# Fitting a nanobody to a GIY-YIG domain-containing protein

This site on a GIY-YIG domain-containing protein posed a problem of mixed chemistry. Leucine, valine and cysteine side chains lay among charged residues and exposed backbone groups, so a binder had to cover nonpolar surface without leaving buried polar atoms short of partners. All structures and outcomes here were computed, and none was measured in an experiment.

Target sequence: MTQTPTPSLWLVYMVCCHDGSLYTGITNDLSKRLLAHNAGTASRYTRSRLPVVLAYKESQPTRGKALQREAALKKMSRPQKDRLASPAKT

Starting nanobody: QVQLVESGGGVVQPGRSLRLSCAASGFTGYTYLMGWYRQAPGKQRELVASIDYYVSAANYADSVKGRFTISRDNSKNTMYLQMNSLKPEDTAVYYCARYDAYYYGTVELYDYWGQGTQVTVSS

Each round mutated the baseline, meaning the best design up to that point. Numbering is sequential along each chain and follows no antibody scheme. Target residues are labelled as such, and all others belong to the nanobody, whose binding loops are CDR1, CDR2 and CDR3.

## Round 1: Ala57 to Gly, Leu109 to Phe

These mutations were predicted to destabilize the complex severely. Ala57 in CDR2 had rested on target Leu35, and Leu109 in CDR3 on target Cys16 and His18. The variant could not be placed reliably, leaving the cause unclear, and the starting design remained the baseline.

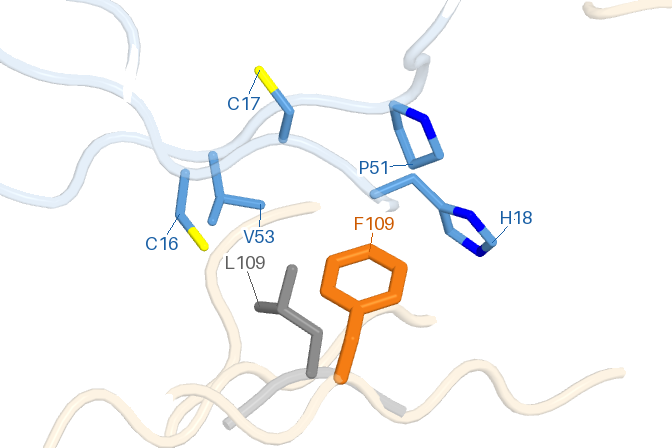
Leu109 to Phe, with the old side chain gray, the new one orange, and target residues including Cys16, His18 and Val53 blue. In every panel, a dashed line is a polar contact in that particular model; only those that persist from model to model count as bonds in the text.

## Round 2: Ala101 to Leu

Leucine at this CDR3 position brought a large predicted destabilization and was dropped. Ala101 had made no consistent contact, and the variant had no dependable pose. The larger side chain may have lacked room in this arrangement.

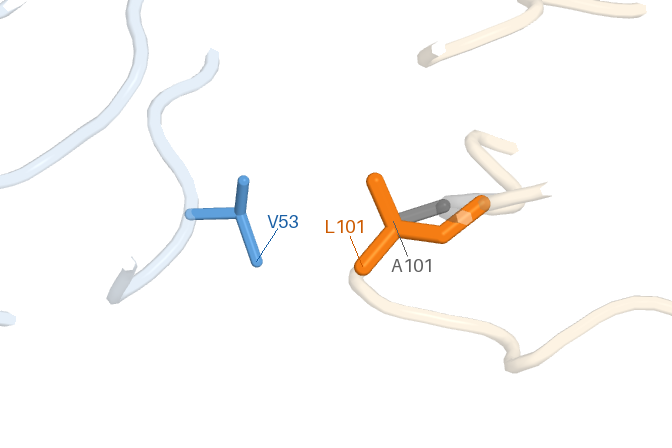
Ala101 to Leu, overlaid on the earlier pose beside target Val53.

## Round 3: Tyr30 to Phe

Removing this CDR1 hydroxyl was predicted to stabilize the complex, and Phe30 entered the baseline. Tyr30 had lacked a steady partner, whereas Phe30 lay against target Ala55 and Pro87, nonpolar neighbours that plausibly suited a plain ring better.

The nanobody also shifted. Tyr32 left target Pro51, Val52 and Val53, while Thr31 met target Val53 and hydrogen-bonded to the backbone of target Leu54. Val55 reached target Leu30.

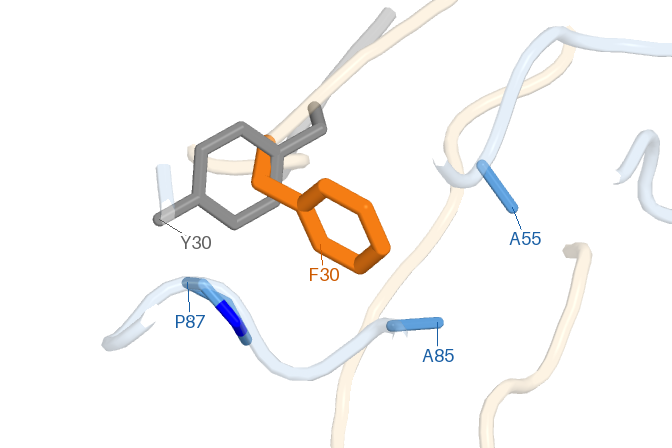
Tyr30 to Phe near target Ala55, Ala85 and Pro87, with the old binder overlaid on the new pose.

## Round 4: Val55 to Tyr, Ala57 to Ile

Enlarging both CDR2 residues was predicted to destabilize the complex greatly, so neither was kept. Val55 had nestled against target Leu30, Ser31 and Leu34, while Ala57 grazed target Ser31 and Leu35. Crowding against that helix was possible, but no reliable pose emerged to show it.

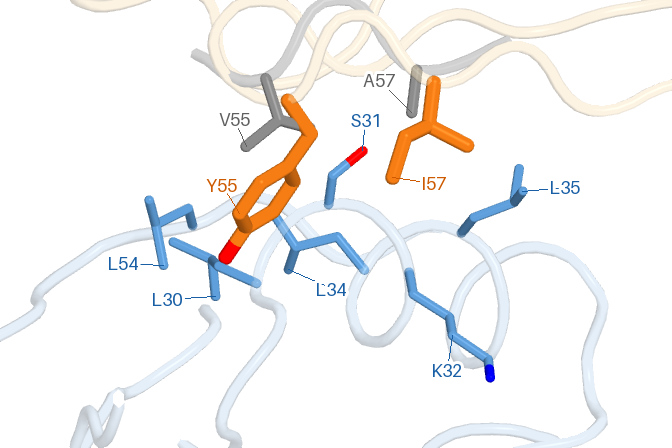
Val55 to Tyr and Ala57 to Ile, overlaid on the earlier pose by target Leu30, Ser31, Leu34 and Leu35.

## Round 5: Leu109 to Val

Valine was predicted to destabilize the complex, and leucine stayed. The side chain traded contact with target Val53 for target Cys16. Although still nonpolar, the shorter valine probably covered these strand residues less well.

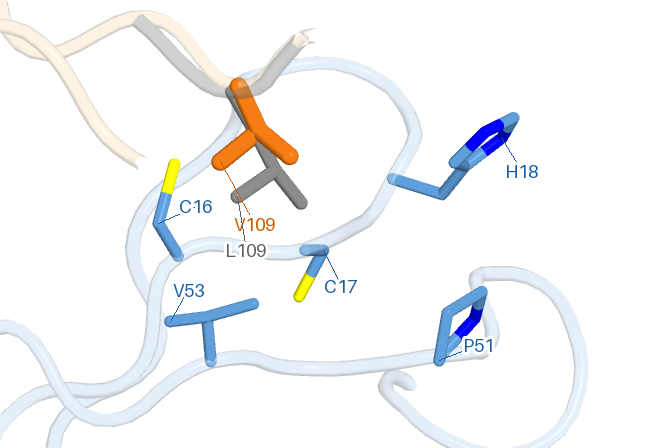
Leu109 to Val beside target Cys16, His18 and Val53.

## Round 6: Tyr54 to Asp, Val55 to Leu

A steep fall in predicted stability ruled out this CDR2 pair. Tyr54 had leaned on target Leu54 and Lys57, and Val55 on the helix around target Ser31. Aspartate might have paired with the lysine, but it also removed a broad aromatic surface. Without a trustworthy pose, the explanation stayed open.

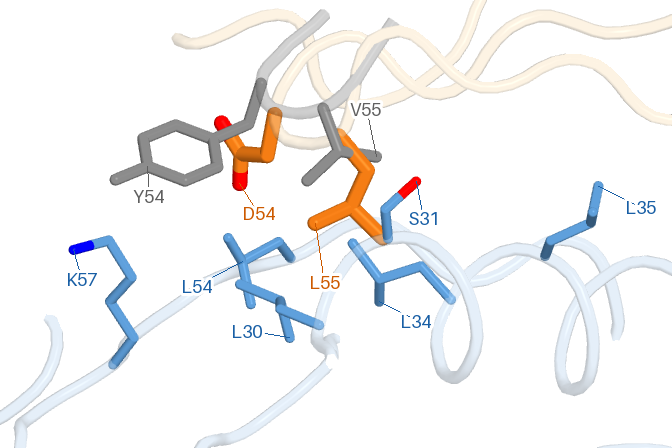
Tyr54 to Asp and Val55 to Leu, overlaid on the earlier pose near target Ser31, Leu34, Leu54 and Lys57.

## Round 7: Leu109 to Asn

Asparagine was predicted to destabilize the complex sharply and was discarded. Leucine had covered target Val53, whereas the variant found no convincing placement. The two side chains are similar in size, which suggested that polarity was the problem on this greasy patch.

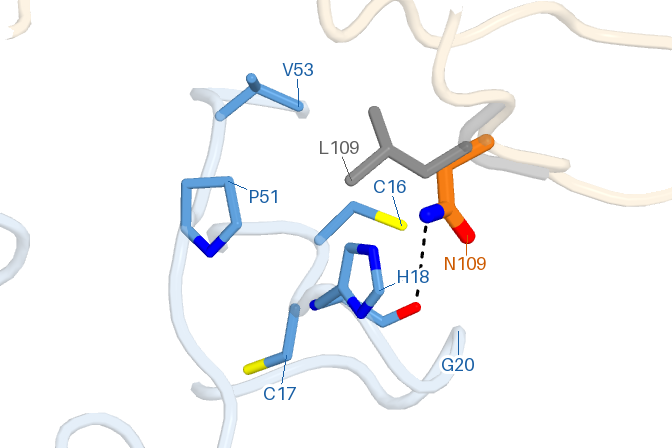
Leu109 to Asn with target Cys16, His18, Pro51 and Val53.

## Round 8: Asp52 to Tyr, Asn59 to Met

The complex was predicted to be far less stable with these CDR2 mutations, and the baseline held. Asp52 had only brushed target Leu34 and Leu54. Asn59 had touched target Leu35 and Ala39 and hydrogen-bonded to the backbone of target Asn38. Methionine cannot replace that bond and tyrosine needs more room, so either could have explained the uncertain pose.

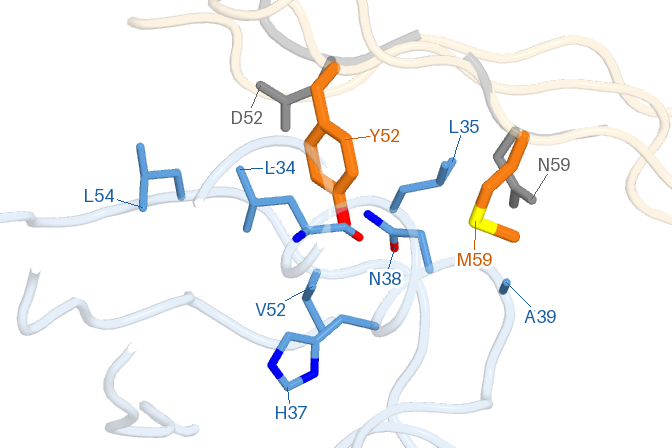
Asp52 to Tyr and Asn59 to Met, overlaid on the earlier pose near target Leu34, Leu35, Asn38 and Leu54.

## Round 9: Val107 to Pro, Glu108 to Arg

Together, these CDR3 mutations were predicted to destabilize the complex and were set aside. Val107 had contacted target Cys16 and Leu22 while its backbone bonded to target Arg78 and Asp82. Proline, which has no backbone NH, kept the bond to target Arg78 but merely touched target Asp82, and lost both nonpolar contacts.

Arg108 skimmed target Cys16, where glutamate had lacked a partner. Elsewhere, Ala101 and Tyr103 gained contacts while Phe30, Thr31 and Val55 lost some.

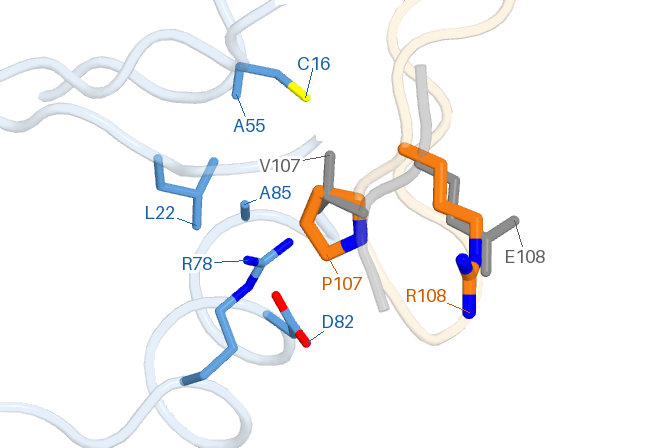
Val107 to Pro and Glu108 to Arg among target Cys16, Leu22, Arg78 and Asp82.

## Round 10: Tyr103 to Arg, Leu109 to Gln

Strong predicted destabilization kept this pair out of the baseline. Tyr103 in CDR3 had lain across target Asp82, Ser86 and Pro87, and Leu109 against target Val53. No dependable pose remained. Glutamine echoed the polar asparagine of round 7, though losing the ring could also have mattered.

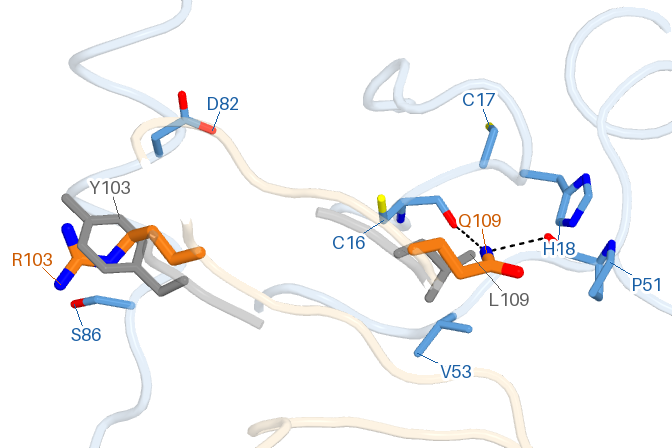
Tyr103 to Arg and Leu109 to Gln with target Cys16, Val53, Asp82 and Ser86.

## Round 11: Ala101 to Leu, Glu108 to Arg

This combination was predicted to stabilize the complex greatly, and both mutations were carried forward. Neither old residue had held a steady contact. Leu101 now spanned target Cys16, Val53 and Ala55, while Arg108 only grazed target Cys16. Thr106 gained hydrogen bonds to target Arg78 and Asp82, although Phe30 left target Ala55 and Thr31 lost its backbone partner.

The same leucine had fared badly in round 2. Its fit therefore seemed to depend on the shift that came with Phe30, on Arg108, or on both.

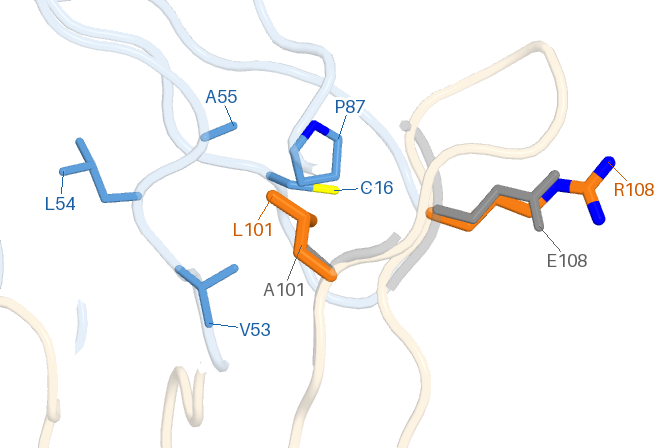
Ala101 to Leu and Glu108 to Arg beside target Cys16, Val53 and Ala55.

## Round 12: Tyr54 to Ile

Isoleucine was predicted to destabilize the complex heavily, so tyrosine remained. The ring had reached target Leu30, Leu54 and Lys57. Ile54 made no lasting contact and the nanobody moved, suggesting that tyrosine had helped anchor this baseline.

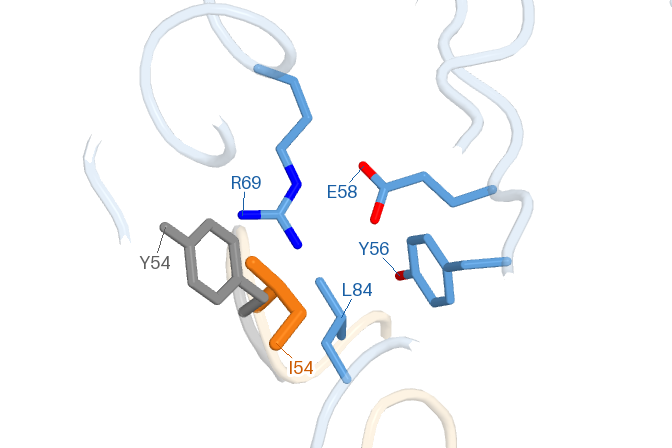
Tyr54 to Ile with target Tyr56, Glu58, Arg69 and Leu84, the old binder overlaid on the new pose.

## Round 13: Leu109 to Phe

Predicted stability was essentially unchanged with phenylalanine, which was not adopted. It kept leucine's contacts with target His18 and Val53 and added target Cys16 and Cys17. The patch apparently accepted a larger nonpolar group without rewarding it. This cast some suspicion on Gly57 in round 1, although that baseline differed.

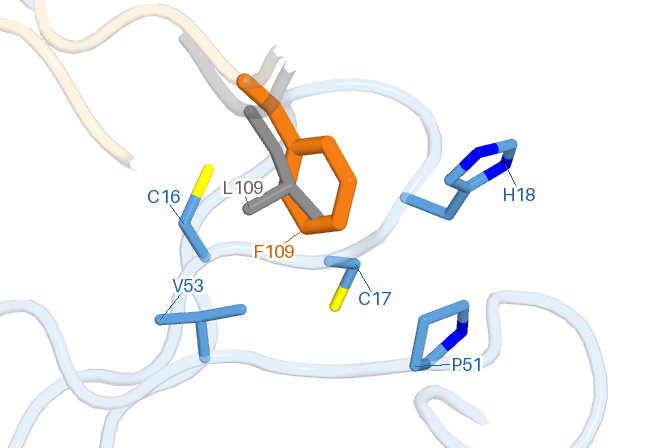
Leu109 to Phe against target Cys16, Cys17, His18 and Val53.

## Round 14: Tyr54 to Lys, Gly105 to Glu

Introducing these charges was predicted to destabilize the complex severely, and both were dropped. The variant had no reliable pose. Lysine replaced a ring lying against target Lys57, and glutamate replaced a CDR3 glycine bordering target Asp82, so repulsion between like charges was plausible at either spot.

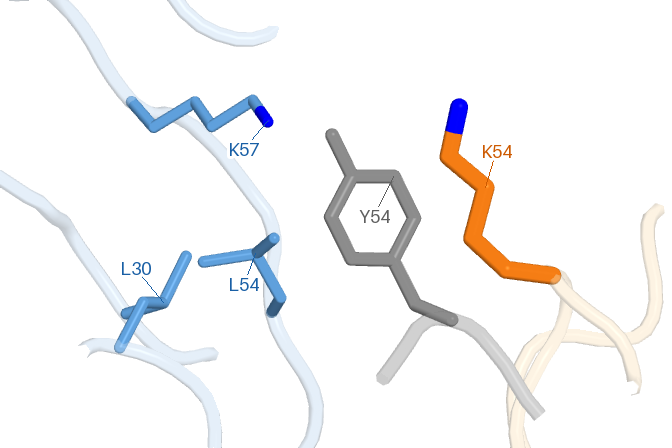
Tyr54 to Lys near target Leu30, Leu54 and Lys57.

## Round 15: Tyr32 to Arg, Ala57 to Met

These mutations left predicted stability about level, and the baseline stood. Arg32 in CDR1 retained tyrosine's contact with target Val53 and bonded to the backbone of target Leu54. Met57 touched target Ser31 as well as alanine's partner, target Leu35. Meanwhile Leu109 lost target His18, and the new contacts brought no net benefit.

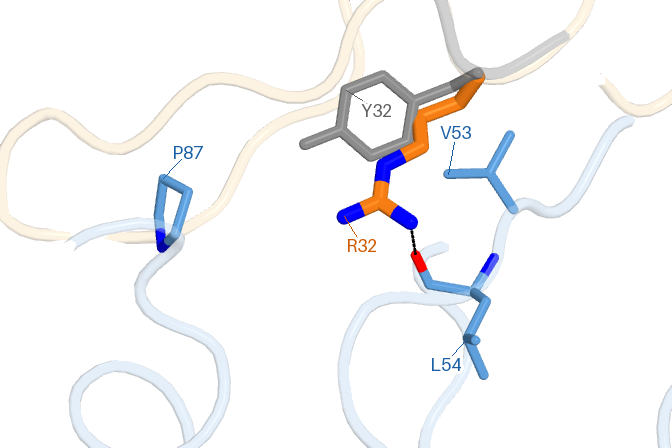
Tyr32 to Arg beside target Val53, Leu54 and Pro87.

## Round 16: Thr31 to Arg, Tyr54 to Ile

The pair was predicted to stabilize the complex and joined the baseline. Thr31 in CDR1 had been without a steady partner, but Arg31 hydrogen-bonded to the backbones of target Ala55 and Ala85. Ile54 sat on target Leu34 and Leu54, giving up tyrosine's contacts with target Leu30 and Lys57.

Ile54 alone had been very costly on the same baseline in round 12, so Arg31 made the difference, perhaps by holding a pose in which isoleucine could reach the leucines. Arg31 with Tyr54 was untested.

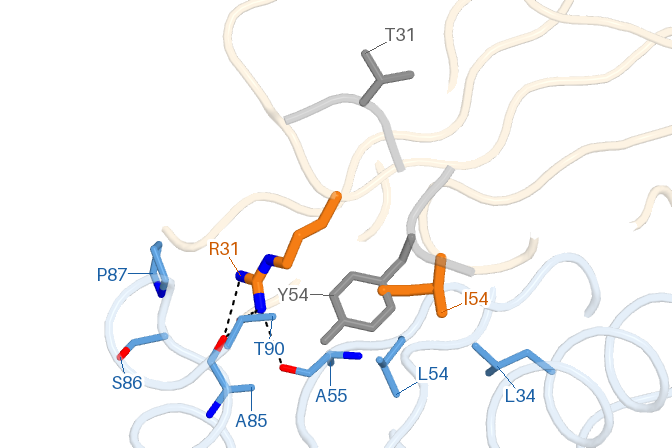
Thr31 to Arg and Tyr54 to Ile with target Leu34, Leu54, Ala55 and Ala85.

## Round 17: Leu101 to Thr

Threonine caused a large predicted destabilization, and leucine was retained. Leu101 had bridged target Cys16 and Ala55, whereas Thr101 touched only target Val53, and Val107 lost target Leu22. A short, partly polar side chain probably could not fill the same hydrophobic space.

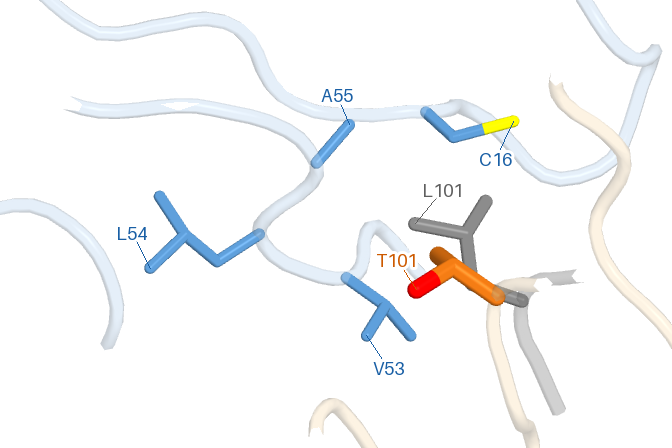
Leu101 to Thr near target Cys16, Val53 and Ala55.

## Round 18: Val55 to Asn, Arg108 to Met

This variant was predicted to destabilize the complex and went no further. Asn55 hydrogen-bonded to target Ser31 but gave up valine's contact with target Leu34. Met108 lost arginine's light touch on target Cys16. Arg31 also lost its bond to target Ala85, and Val107 left target Leu22 and Ala85, so the cost may have been spread widely.

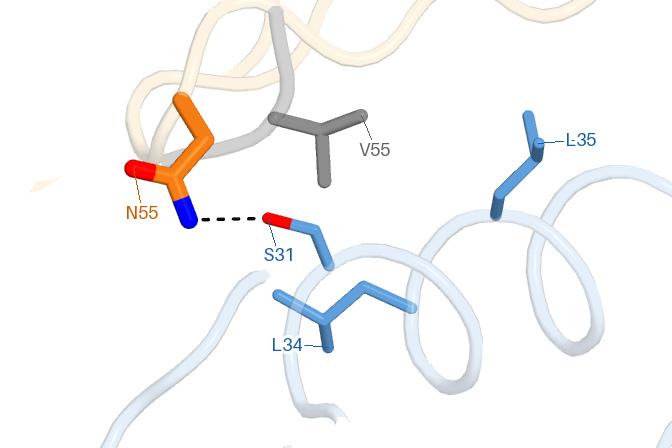
Val55 to Asn beside target Ser31, Leu34 and Leu35.

## Round 19: Val55 to Pro, Tyr103 to Ile

Predicted stability fell with these mutations, and neither was kept. Pro55 preserved valine's contacts with target Ser31 and Leu34, although neighbouring Ile54 lost target Leu54. Ile103 reached only target Ser86, where tyrosine had also covered target Asp82 and Pro87. Either change could have been responsible.

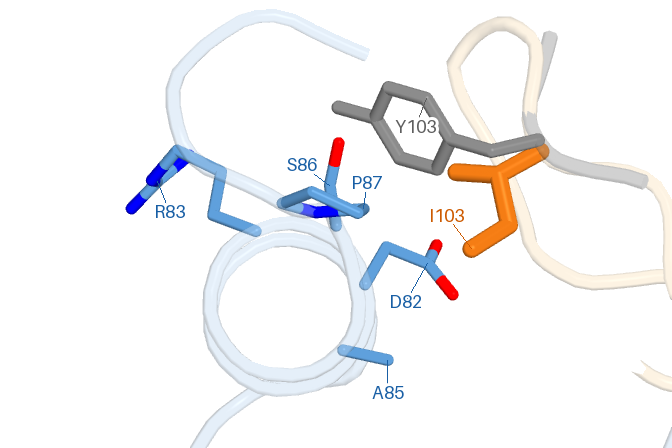
Tyr103 to Ile with target Asp82, Ser86 and Pro87.

## The resulting design

The best design came from round 16 and carried Tyr30 to Phe, Thr31 to Arg, Tyr54 to Ile, Ala101 to Leu and Glu108 to Arg. Its interface was modelled with confidence, and its complex was predicted to be far more stable than the starting one.

Final sequence: QVQLVESGGGVVQPGRSLRLSCAASGFTGFRYLMGWYRQAPGKQRELVASIDYIVSAANYADSVKGRFTISRDNSKNTMYLQMNSLKPEDTAVYYCARYDLYYYGTVRLYDYWGQGTQVTVSS

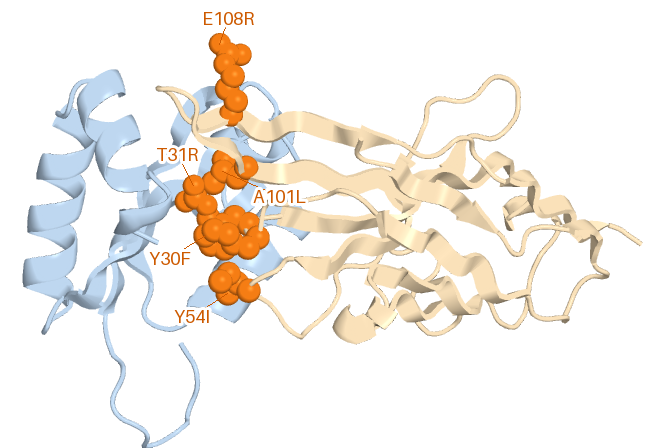
The whole final complex, with the target pale blue, the nanobody pale orange and the side chains that differ from the start as orange spheres.

## What this target wants from a binder

The predictions favored nonpolar CDR3 side chains over target Cys16, Leu22, Val53 and Ala55, supplied by Leu101, Val107 and Leu109. Position 101 preferred leucine once the surrounding design suited it, and position 109 also tolerated phenylalanine. In CDR2, Tyr53, Ile54 and Val55 covered the area around target Leu34 and Leu54, while Tyr99 and Tyr103 laid rings against target Pro51 and Pro87, respectively. Phenylalanine was preferred to tyrosine at position 30, though its early contacts did not persist.

Polar groups were favored where they had specific partners. Arg31, Tyr53 and Asn59 bonded to the target backbone, while Thr106 and the Val107 backbone engaged target Arg78 and Asp82.

The predictions argued against short or polar residues at 101 and 109, and against Ile54 without Arg31. Less certainly, because they were tried only in pairs, they disfavored charge at 54, replacing Val55 or Tyr103, and proline at 107.